The target is mannose-6-phosphate isomerase from the Terrabacteria group, possibly a single domain of it, and the binder is a 69-residue minibinder.

Target sequence: MPGSQQPVVRHRDDVAAVDCPCGQSTRIITAADAASMSLHVTEMVDGEAHLHELADEMYYIIEGEGYVELDGDTHPVRAGSGVYIPAGVTHRGWGGFTAVVIVDPPFDPDDEILVGRRA

Starting binder sequence: QKKEKPTPEEEAELQRELANSGKMTYKEFRDFLFSDATKFLPEQERKAIYKRWIRENPEEMREVMARVR

Co-folded model of the target and the binder:
Amino acid sequence: MPGSQQPVVRHRDDVAAVDCPCGQSTRIITAADAASMSLHVTEMVDGEAHLHELADEMYYIIEGEGYVELDGDTHPVRAGSGVYIPAGVTHRGWGGFTAVVIVDPPFDPDDEILVGRRA
Amino acid sequence: QKKEKPTPEEEAELQRELANSGKMTYKEFRDFLFSDATKFLPEQERKAIYKRWIRENPEEMREVMARVR
Repeated sequence: MPGSQQPVVRHRDDVAAVDCPCGQSTRIITAADAASMSLHVTEMVDGEAHLHELADEMYYIIEGEGYVELDGDTHPVRAGSGVYIPAGVTHRGWGGFTAVVIVDPPFDPDDEILVGRRA
Repeated sequence: QKKEKPTPEEEAELQRELANSGKMTYKEFRDFLFSDATKFLPEQERKAIYKRWIRENPEEMREVMARVR
């Protein structure tokens, strides 16, 4: 119902993974659920640099290790690392890690601006 | 983000567009949210407007998310 939010529980095994600039993402809770934020589990191998004009992101690394580049500065990450990425910050992840990704407002594919790409 | 103070006319136009946003398609709403009519909005207000719209327009957002591969 418009203006009404419903609780949802969904397991990652019940959602098909998709390709994304970061690598692969399992988009467990999204704007399609009318949620006020989205929650993904994303495998980051050799991600493309991008930014969001609207959304902030938070990562929590649950498995593996690698790197996150934030506005050109490279930071090592591993299981247990948290990363905060405000709107407008160019970012990419690589090295073979898995993160919970929270996006606020929810992930919108038109809010994802690939660096060096043309629309 | 640019931080310009709106004129009373700019504010009135914003409120009219917000009142009519429930009749917009996803594309129209997105174009509005990033248009000159909204250029003076603080980022937190723009986020709030977006969140309200997607909550009120779940069918549009299901279609948007269905197109993402």

Every structure and every effect on binding described here comes from a prediction model, not from a laboratory measurement.

The first step makes three swaps in the binder: Phe34→Leu on helix 2, Arg46→Ser on helix 3 and Met65→Val on helix 4. Together they are predicted to impair binding severely, and the starting design stays the reference. In it, Met65 packs on the target's Thr30, Ala32 and Phe107, Arg46 packs on target Leu54, and Phe34 only grazes Glu53 and Leu54. With the swaps, the model no longer places the binder confidently. All three new side chains are smaller, so lost packing is a likely reason, though the blame can't be divided.

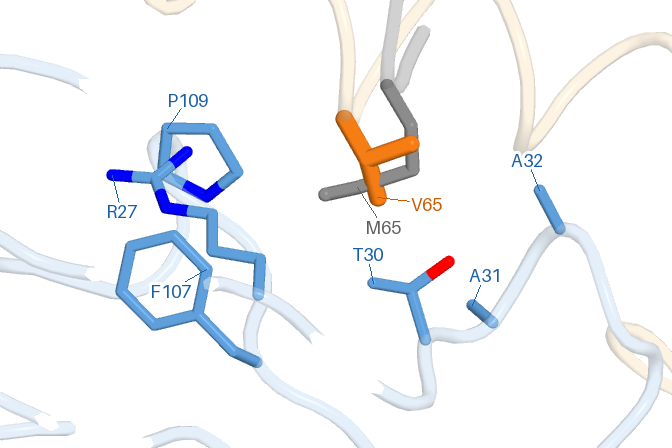
Binder Met65→Val, with the old side chain in gray, the new one in orange and target residues including Thr30, Ala32 and Phe107 in blue. Dashes in these pictures mark polar contacts in a single prediction; the description keeps to bonds found in a majority of the models.

The next step combines Tyr26→Trp on helix 2, Arg55→Asp on helix 3 and Met65→Lys on helix 4. The modelled interface deteriorates badly, so the reference is unchanged. Tyr26 hydrogen-bonds to and packs on the target's Asp108 and Asp110, Arg55 packs on Gly3 and Gln5, and Met65 covers Thr30, Ala32 and Phe107. None of these contacts can be read with confidence afterwards. Putting a charged lysine where a methionine packed probably costs something, but the other two swaps may matter as much.

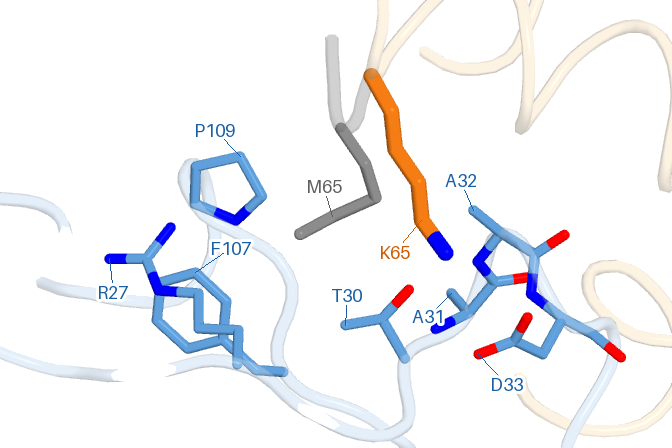
Binder Met65→Lys, laid onto the earlier design's pose, near target Thr30, Ala32 and Phe107.

Arg30→Gln on helix 2 now joins Lys47→Leu and Lys51→Gln on helix 3. This trio is predicted to be strongly harmful, and the reference stands. Before the change, Arg30 hydrogen-bonds to the backbone of target Asp110, while Lys47 and Lys51 form salt bridges with target Asp56 and Asp104. The swaps remove three positive charges facing an acidic stretch of the target, which plausibly explains why the predicted pose is lost.

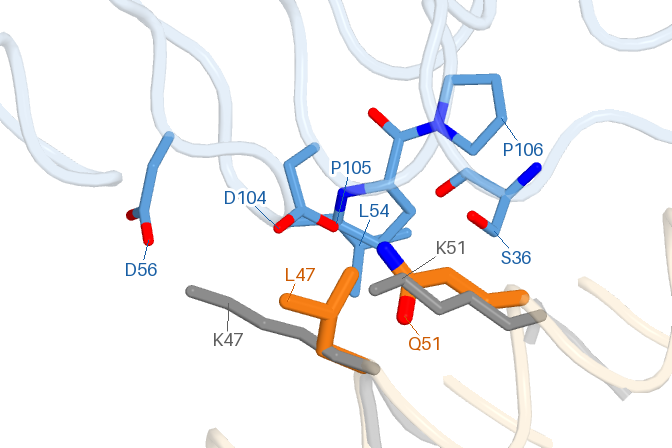
Binder Lys47→Leu and Lys51→Gln, laid onto the earlier design's pose, near target Asp56, Asp104 and Pro105.

The following step tries Thr7→Ser in a loop, Phe34→Met on helix 2 and Val68→Ile in the loop near the C-terminus. It is expected to hurt binding, though the binder still docks, and the reference is kept. Thr7 touches nothing on the target before or after. Met34 packs on target Glu53, and Ile68 adds Phe107 to the contact with Pro109 that Val68 already had. Arg30 even gains a salt bridge with target Asp111. The contacts look no poorer, so they don't explain the result.

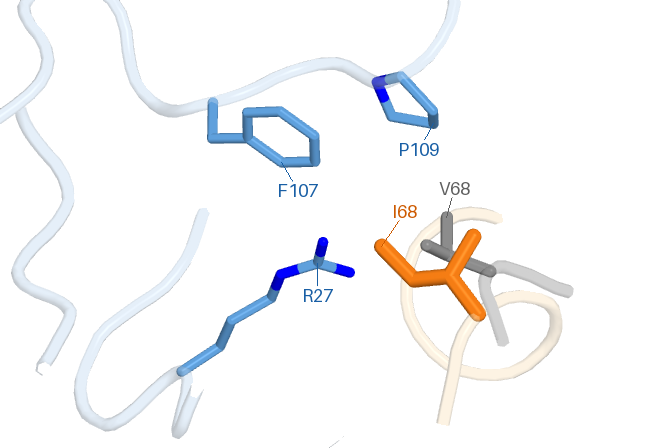
Binder Val68→Ile beside target Phe107 and Pro109.

Three helix 3 swaps come next: Lys47→Arg, Tyr50→Phe and Glu56→Lys. The complex is predicted to be heavily destabilized, and the reference doesn't move. Lys47 bridges to target Asp56 and packs on Leu54 and Pro105; Tyr50 packs on Leu54, Pro105 and Asp108 and hydrogen-bonds to Asp108. Phenylalanine keeps the ring but lacks the hydroxyl, so losing that hydrogen bond is one plausible cause. Arg47 keeps the positive charge, yet no confident pose shows whether it can do lysine's job.

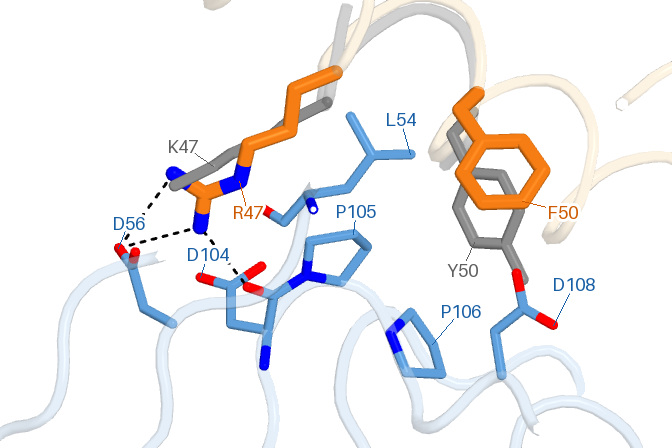
Binder Lys47→Arg and Tyr50→Phe near target Leu54, Asp56 and Asp108.

A single swap follows, Arg69→Lys at the binder's C-terminus. It is predicted to be harmless, with no real change in binding, and the reference is retained. Arg69 only brushes the target's Val18 and Asp19, and Lys69 only brushes Asp19. Both are positively charged and neither is firmly engaged, which fits the flat outcome. In this model, binder Glu43 also sits close to target Asp56, an unfavorable pairing of like charges.

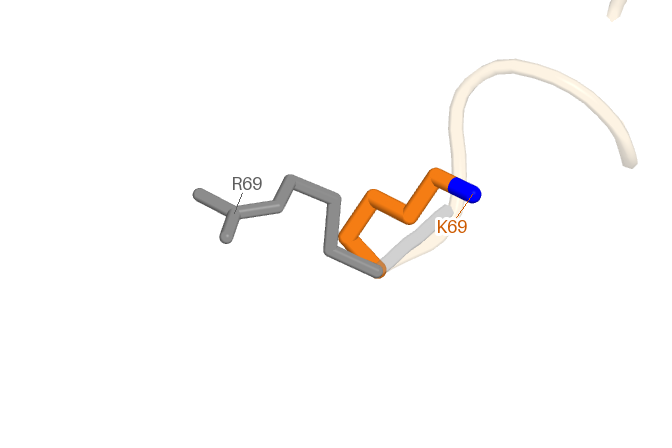
Binder Arg69→Lys, with no target residue close enough to be drawn.

Arg55→Tyr on helix 3, Arg62→Glu on helix 4 and Val68→Tyr in the C-terminal loop are then made together. The modelled interface deteriorates, and the reference holds. These residues pack on separate parts of the target: Arg55 on Gly3 and Gln5, Arg62 on Ala32, and Val68 on Pro109. The prediction gives no dependable contacts for their replacements. Each swap changes size, charge or both, so a poorer fit is likely, but which one matters most is unclear.

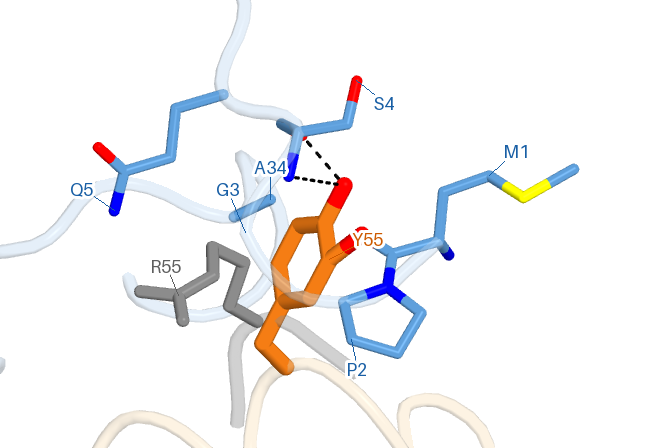
Binder Arg55→Tyr near target Gly3, Gln5 and Ala34.

The next step changes only Arg30→Trp on helix 2. It is predicted to improve binding, and this design becomes the new reference. Arg30 had packed on target Asp110 and hydrogen-bonded to its backbone; Trp30 gives up that hydrogen bond but packs on Leu54, Asp108, Asp110 and Asp111. The large aromatic surface probably pays for the lost charge by covering more of the target. Nearby, Lys51 and Ile54 also gain packing, on Ser36 and Ala31.

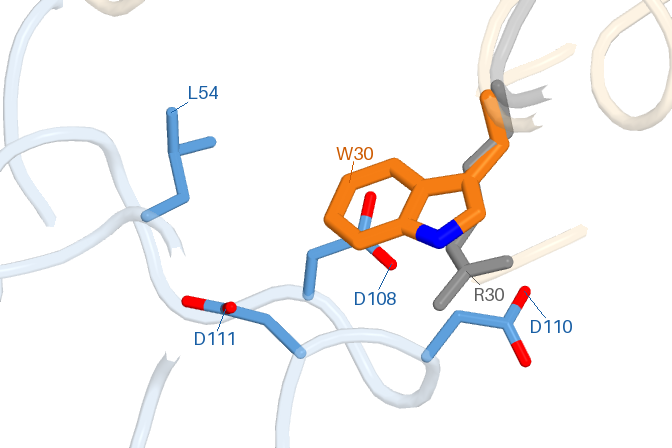
Binder Arg30→Trp against target Leu54, Asp108, Asp110 and Asp111.

With Trp30 in place, Val64→Ser is tried alone on helix 4. It is predicted to be severely harmful, so the reference remains the Trp30 design. Val64 packs on target Pro109, a small greasy contact. Serine is smaller and polar, and would be expected to fill that spot poorly. Since nothing else changed, the large predicted loss belongs to this swap.

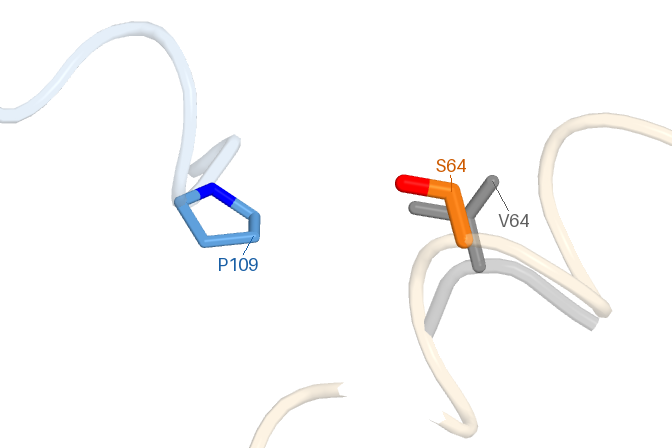
Binder Val64→Ser beside target Pro109.

Tyr26→Asn on helix 2 is next combined with Glu43→Arg and Arg46→Lys on helix 3. The modelled interface improves, and all three swaps carry forward into the new reference. Asn26 keeps the hydrogen bonds to target Asp108 and Asp110 but loses the tyrosine's packing. Glu43 had no steady contact; Arg43 forms a salt bridge with target Asp56, hydrogen-bonds to the backbone of Leu54, and packs on Leu54 and Ala87. Lys46 touches Leu54 less than Arg46 did. The new attraction to Asp56 is the likeliest source of the gain, though no swap was tested alone.

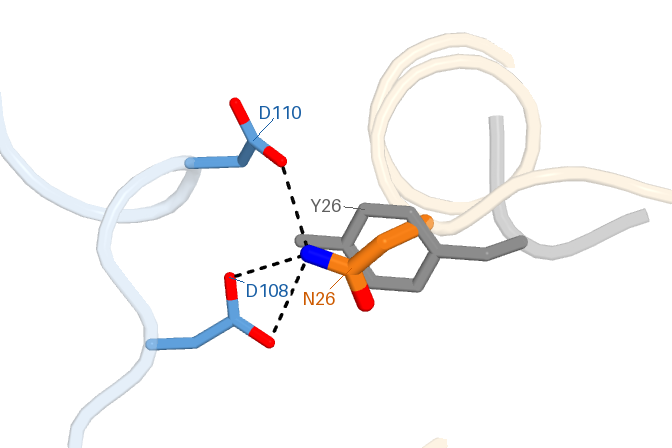
Binder Tyr26→Asn near target Asp108 and Asp110.

The next three swaps are Glu4→Arg in the N-terminal loop, Asn26→His on helix 2 and Pro42→Ser in a loop. Binding is again predicted to improve, and the reference now carries all three. Positions 4 and 42 have no steady target contact before or after. His26 hydrogen-bonds to target Asp108 and packs on both Asp108 and Asp110, regaining contact that asparagine lacked. That ring packing may explain the gain, but the two distant swaps could also contribute.

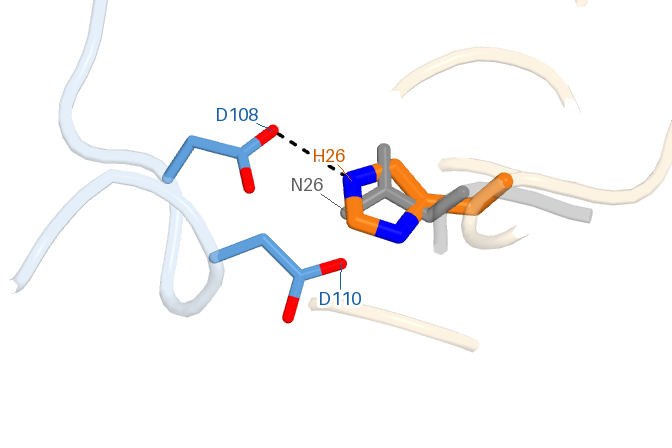
Binder Asn26→His near target Asp108 and Asp110.

Ala48→Glu on helix 3 is tested by itself. The predicted effect on binding is negligible, and the reference is kept. Neither alanine nor glutamate makes a steady contact with the target here, so a neutral result is unsurprising.

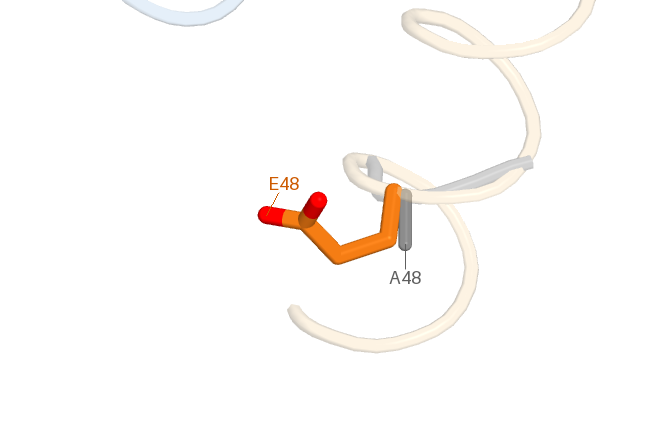
Binder Ala48→Glu, with no target residue close enough to be drawn.

Another step pairs His26→Tyr and Phe34→Met on helix 2 with Met65→Leu on helix 4. It is predicted to impair binding, and the reference survives. Tyr26 hydrogen-bonds to and packs on both target aspartates, Asp108 and Asp110, so that position loses nothing visible. Met34, however, only grazes Glu53 and Leu54, where Phe34 had packed, and Leu65 gives up Ala31 and Ala32 while picking up Phe107. The weaker packing at 34 and 65 may be the cause.

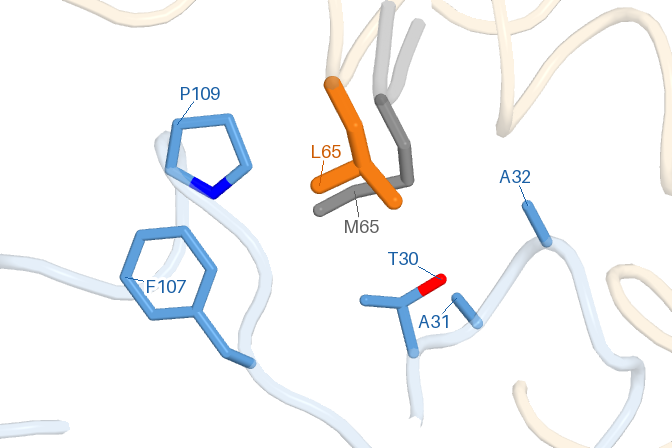
Binder Met65→Leu near target Thr30, Ala31, Ala32 and Phe107.

His26→Tyr returns with Trp30→Arg, also on helix 2, and Lys47→Leu on helix 3. The complex is predicted to be strongly destabilized, leaving the reference as it was. Trp30 covers target Leu54, Asp108, Asp110 and Asp111, while Lys47 forms salt bridges with Asp56 and Asp104. The step removes both the broad aromatic surface and the lysine's charge, a plausible reason for the lost pose, although the shares can't be separated.

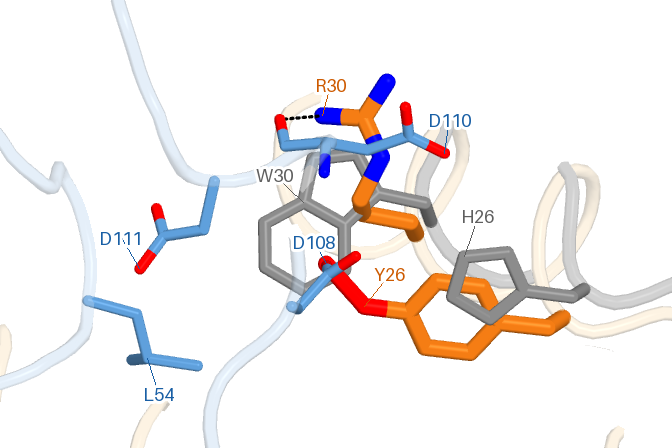
Binder Trp30→Arg and His26→Tyr near target Leu54, Asp108, Asp110 and Asp111.

Arg43→Ile and Glu56→Ala on helix 3 are combined with Arg69→Ser at the C-terminus. Predicted binding stays about level, and the reference is not replaced. Ile43 still packs on target Leu54 but loses the salt bridge with Asp56, and Lys47 loses its polar contacts with Asp104. Glu56 and Arg69 had only brushed the target. Ile43's retained greasy packing may offset some of the lost charge pairing, so Arg43 looks useful rather than indispensable.

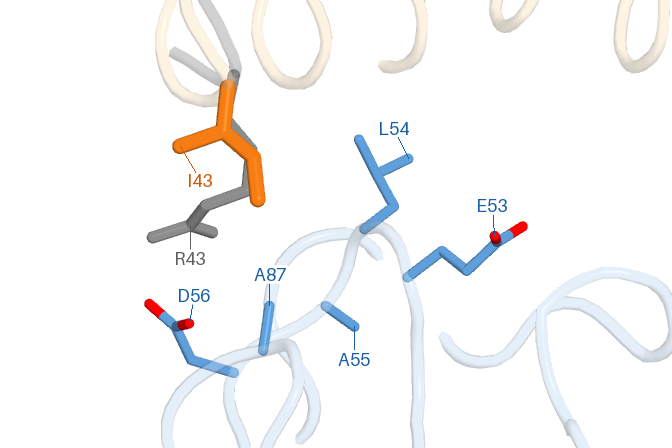
Binder Arg43→Ile near target Leu54, Asp56 and Ala87.

Glu17→Lys on helix 1 now accompanies His26→Tyr on helix 2 and Met65→Leu on helix 4. The modelled interface deteriorates, so the reference stays put. Position 17 has no steady target contact with either residue. Tyr26 again engages Asp108 and Asp110, while Leu65 keeps Thr30, gains Phe107 and loses both Ala31 and Ala32. Trp30 also loses its packing on target Leu54. Reduced packing is a reasonable explanation, but not one that singles out a swap.

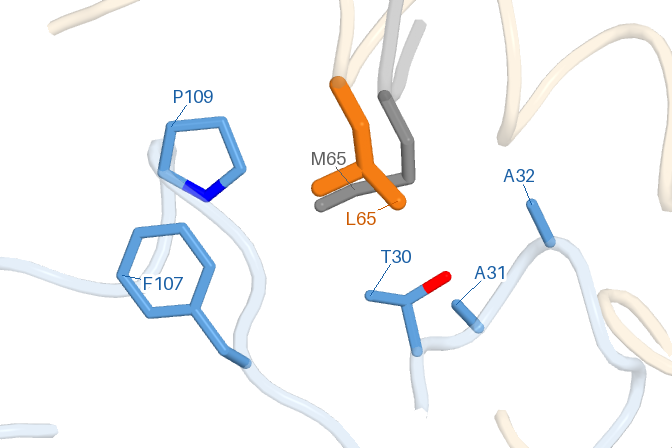
Binder Met65→Leu near target Thr30, Ala31, Ala32 and Phe107.

The next combination is Arg43→His and Glu56→Tyr on helix 3 with Met61→Leu on helix 4. It is expected to hurt, and the reference is unchanged. His43 retains hydrogen bonds to Asp56 and to the backbone of Leu54, but loses the packing on Ala87. Tyr56 packs on target Pro2, and Leu61 still packs on Ala31. Elsewhere, Ile54 loses Ala31 while Arg67 gains a salt bridge with Asp110. With gains and losses this mixed, the contacts don't settle the cause.

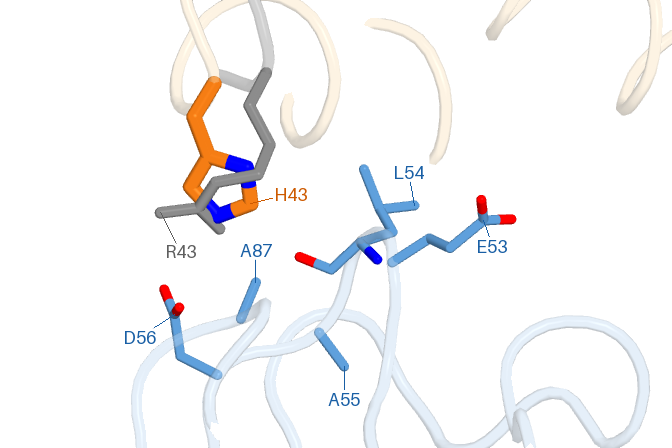
Binder Arg43→His near target Leu54, Asp56 and Ala87.

Glu17→Lys is then made alone on helix 1. It is predicted to be harmless, with binding about the same, and the reference is kept. There is no steady target contact before or after, so even a full charge reversal has little to act on. This also suggests that the earlier loss in its company came from His26→Tyr, Met65→Leu or the two together.

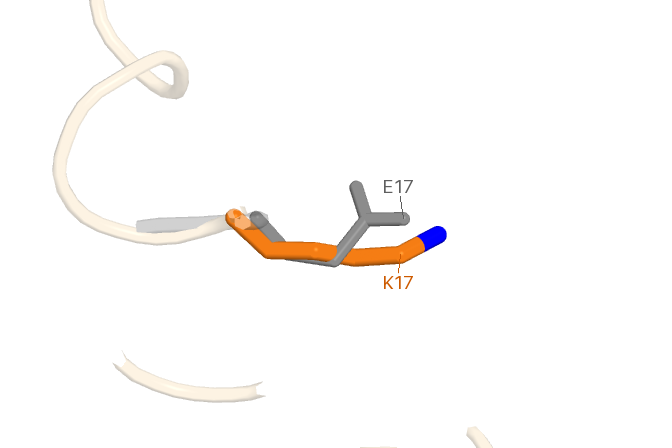
Binder Glu17→Lys, with no target residue close enough to be drawn.

Arg43→Asp and Arg55→His on helix 3 are joined by Arg62→Asp on helix 4. Together they are predicted to impair binding, and the reference is retained. Asp43 loses every steady contact that Arg43 had, including the salt bridge with target Asp56. His55 packs on Gly3 and Ser4 but no longer on Gln5 or Ala34, and Asp62 merely grazes Ala32. Placing an acid near the target's own Asp56 is a likely part of the problem, alongside the reduced packing.

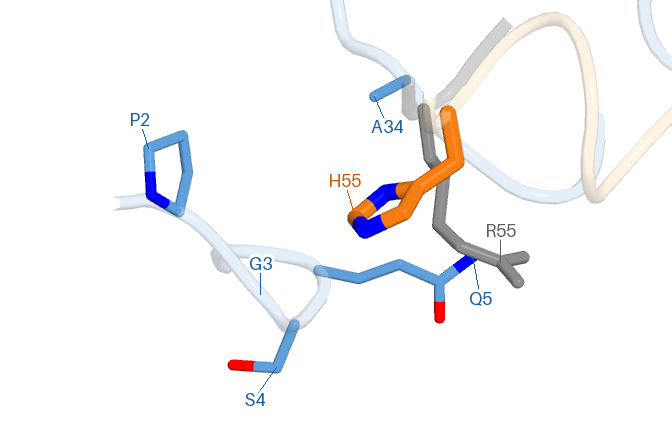
Binder Arg55→His near target Gly3, Ser4, Gln5 and Ala34.

The best design overall is therefore the one reached with Arg4, His26 and Ser42, which also carries Trp30, Arg43 and Lys46. Its predicted binding is much better than the starting design's, and its modelled interface is confident.

Final binder sequence: QKKRKPTPEEEAELQRELANSGKMTHKEFWDFLFSDATKFLSRQEKKAIYKRWIRENPEEMREVMARVR

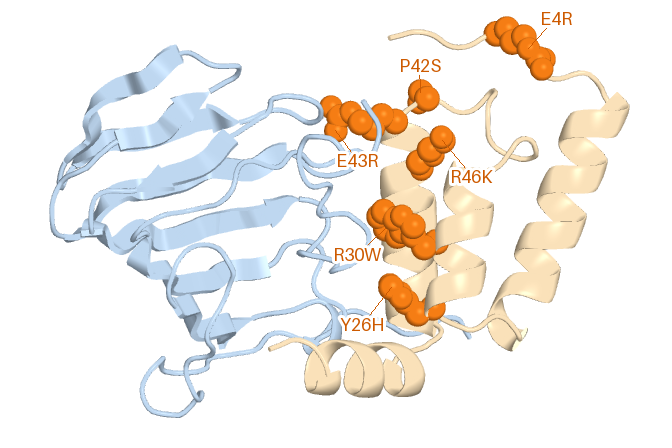
The whole final complex, with the target in pale blue, the binder in pale orange and the side chains that differ from the start as orange spheres.

What this target wants, as far as the predictions show, is a binder that combines positive charge with well-fitted packing. Its acidic residues Asp56, Asp104, Asp108 and Asp110 lie beside greasy ones such as Leu54, Pro105 and Pro109. On helix 3, the predictions favor keeping Lys47 and Lys51 for the salt bridges; every step that altered Lys47 did large predicted harm, always in company. Arginine suits position 43, where isoleucine was tolerated in a combination and aspartate appeared in a harmful one. Tyr50 is best left intact, since its one replacement came in a strongly harmful group.

On helix 2, a broad aromatic at position 30 is favored, with the gain from Arg30→Trp seen in isolation. Position 26 calls for a side chain that can hydrogen-bond to the target's aspartates; histidine has the best support, though it was never compared alone with tyrosine. Phe34 seems worth keeping, with the same caution.

On helix 4, Val64 should stay greasy, the clearest warning here. Met65 also looks well matched to its pocket: valine, lysine and leucine all appeared in harmful steps, but never alone. Arg55 and Arg62 likewise have no successful replacement. Positions 17, 48 and 69 tolerate the single changes tried, so they offer freedom for other design goals but little predicted gain in binding. Above all, the predictions advise against trimming packed side chains or putting acids opposite the target's aspartates.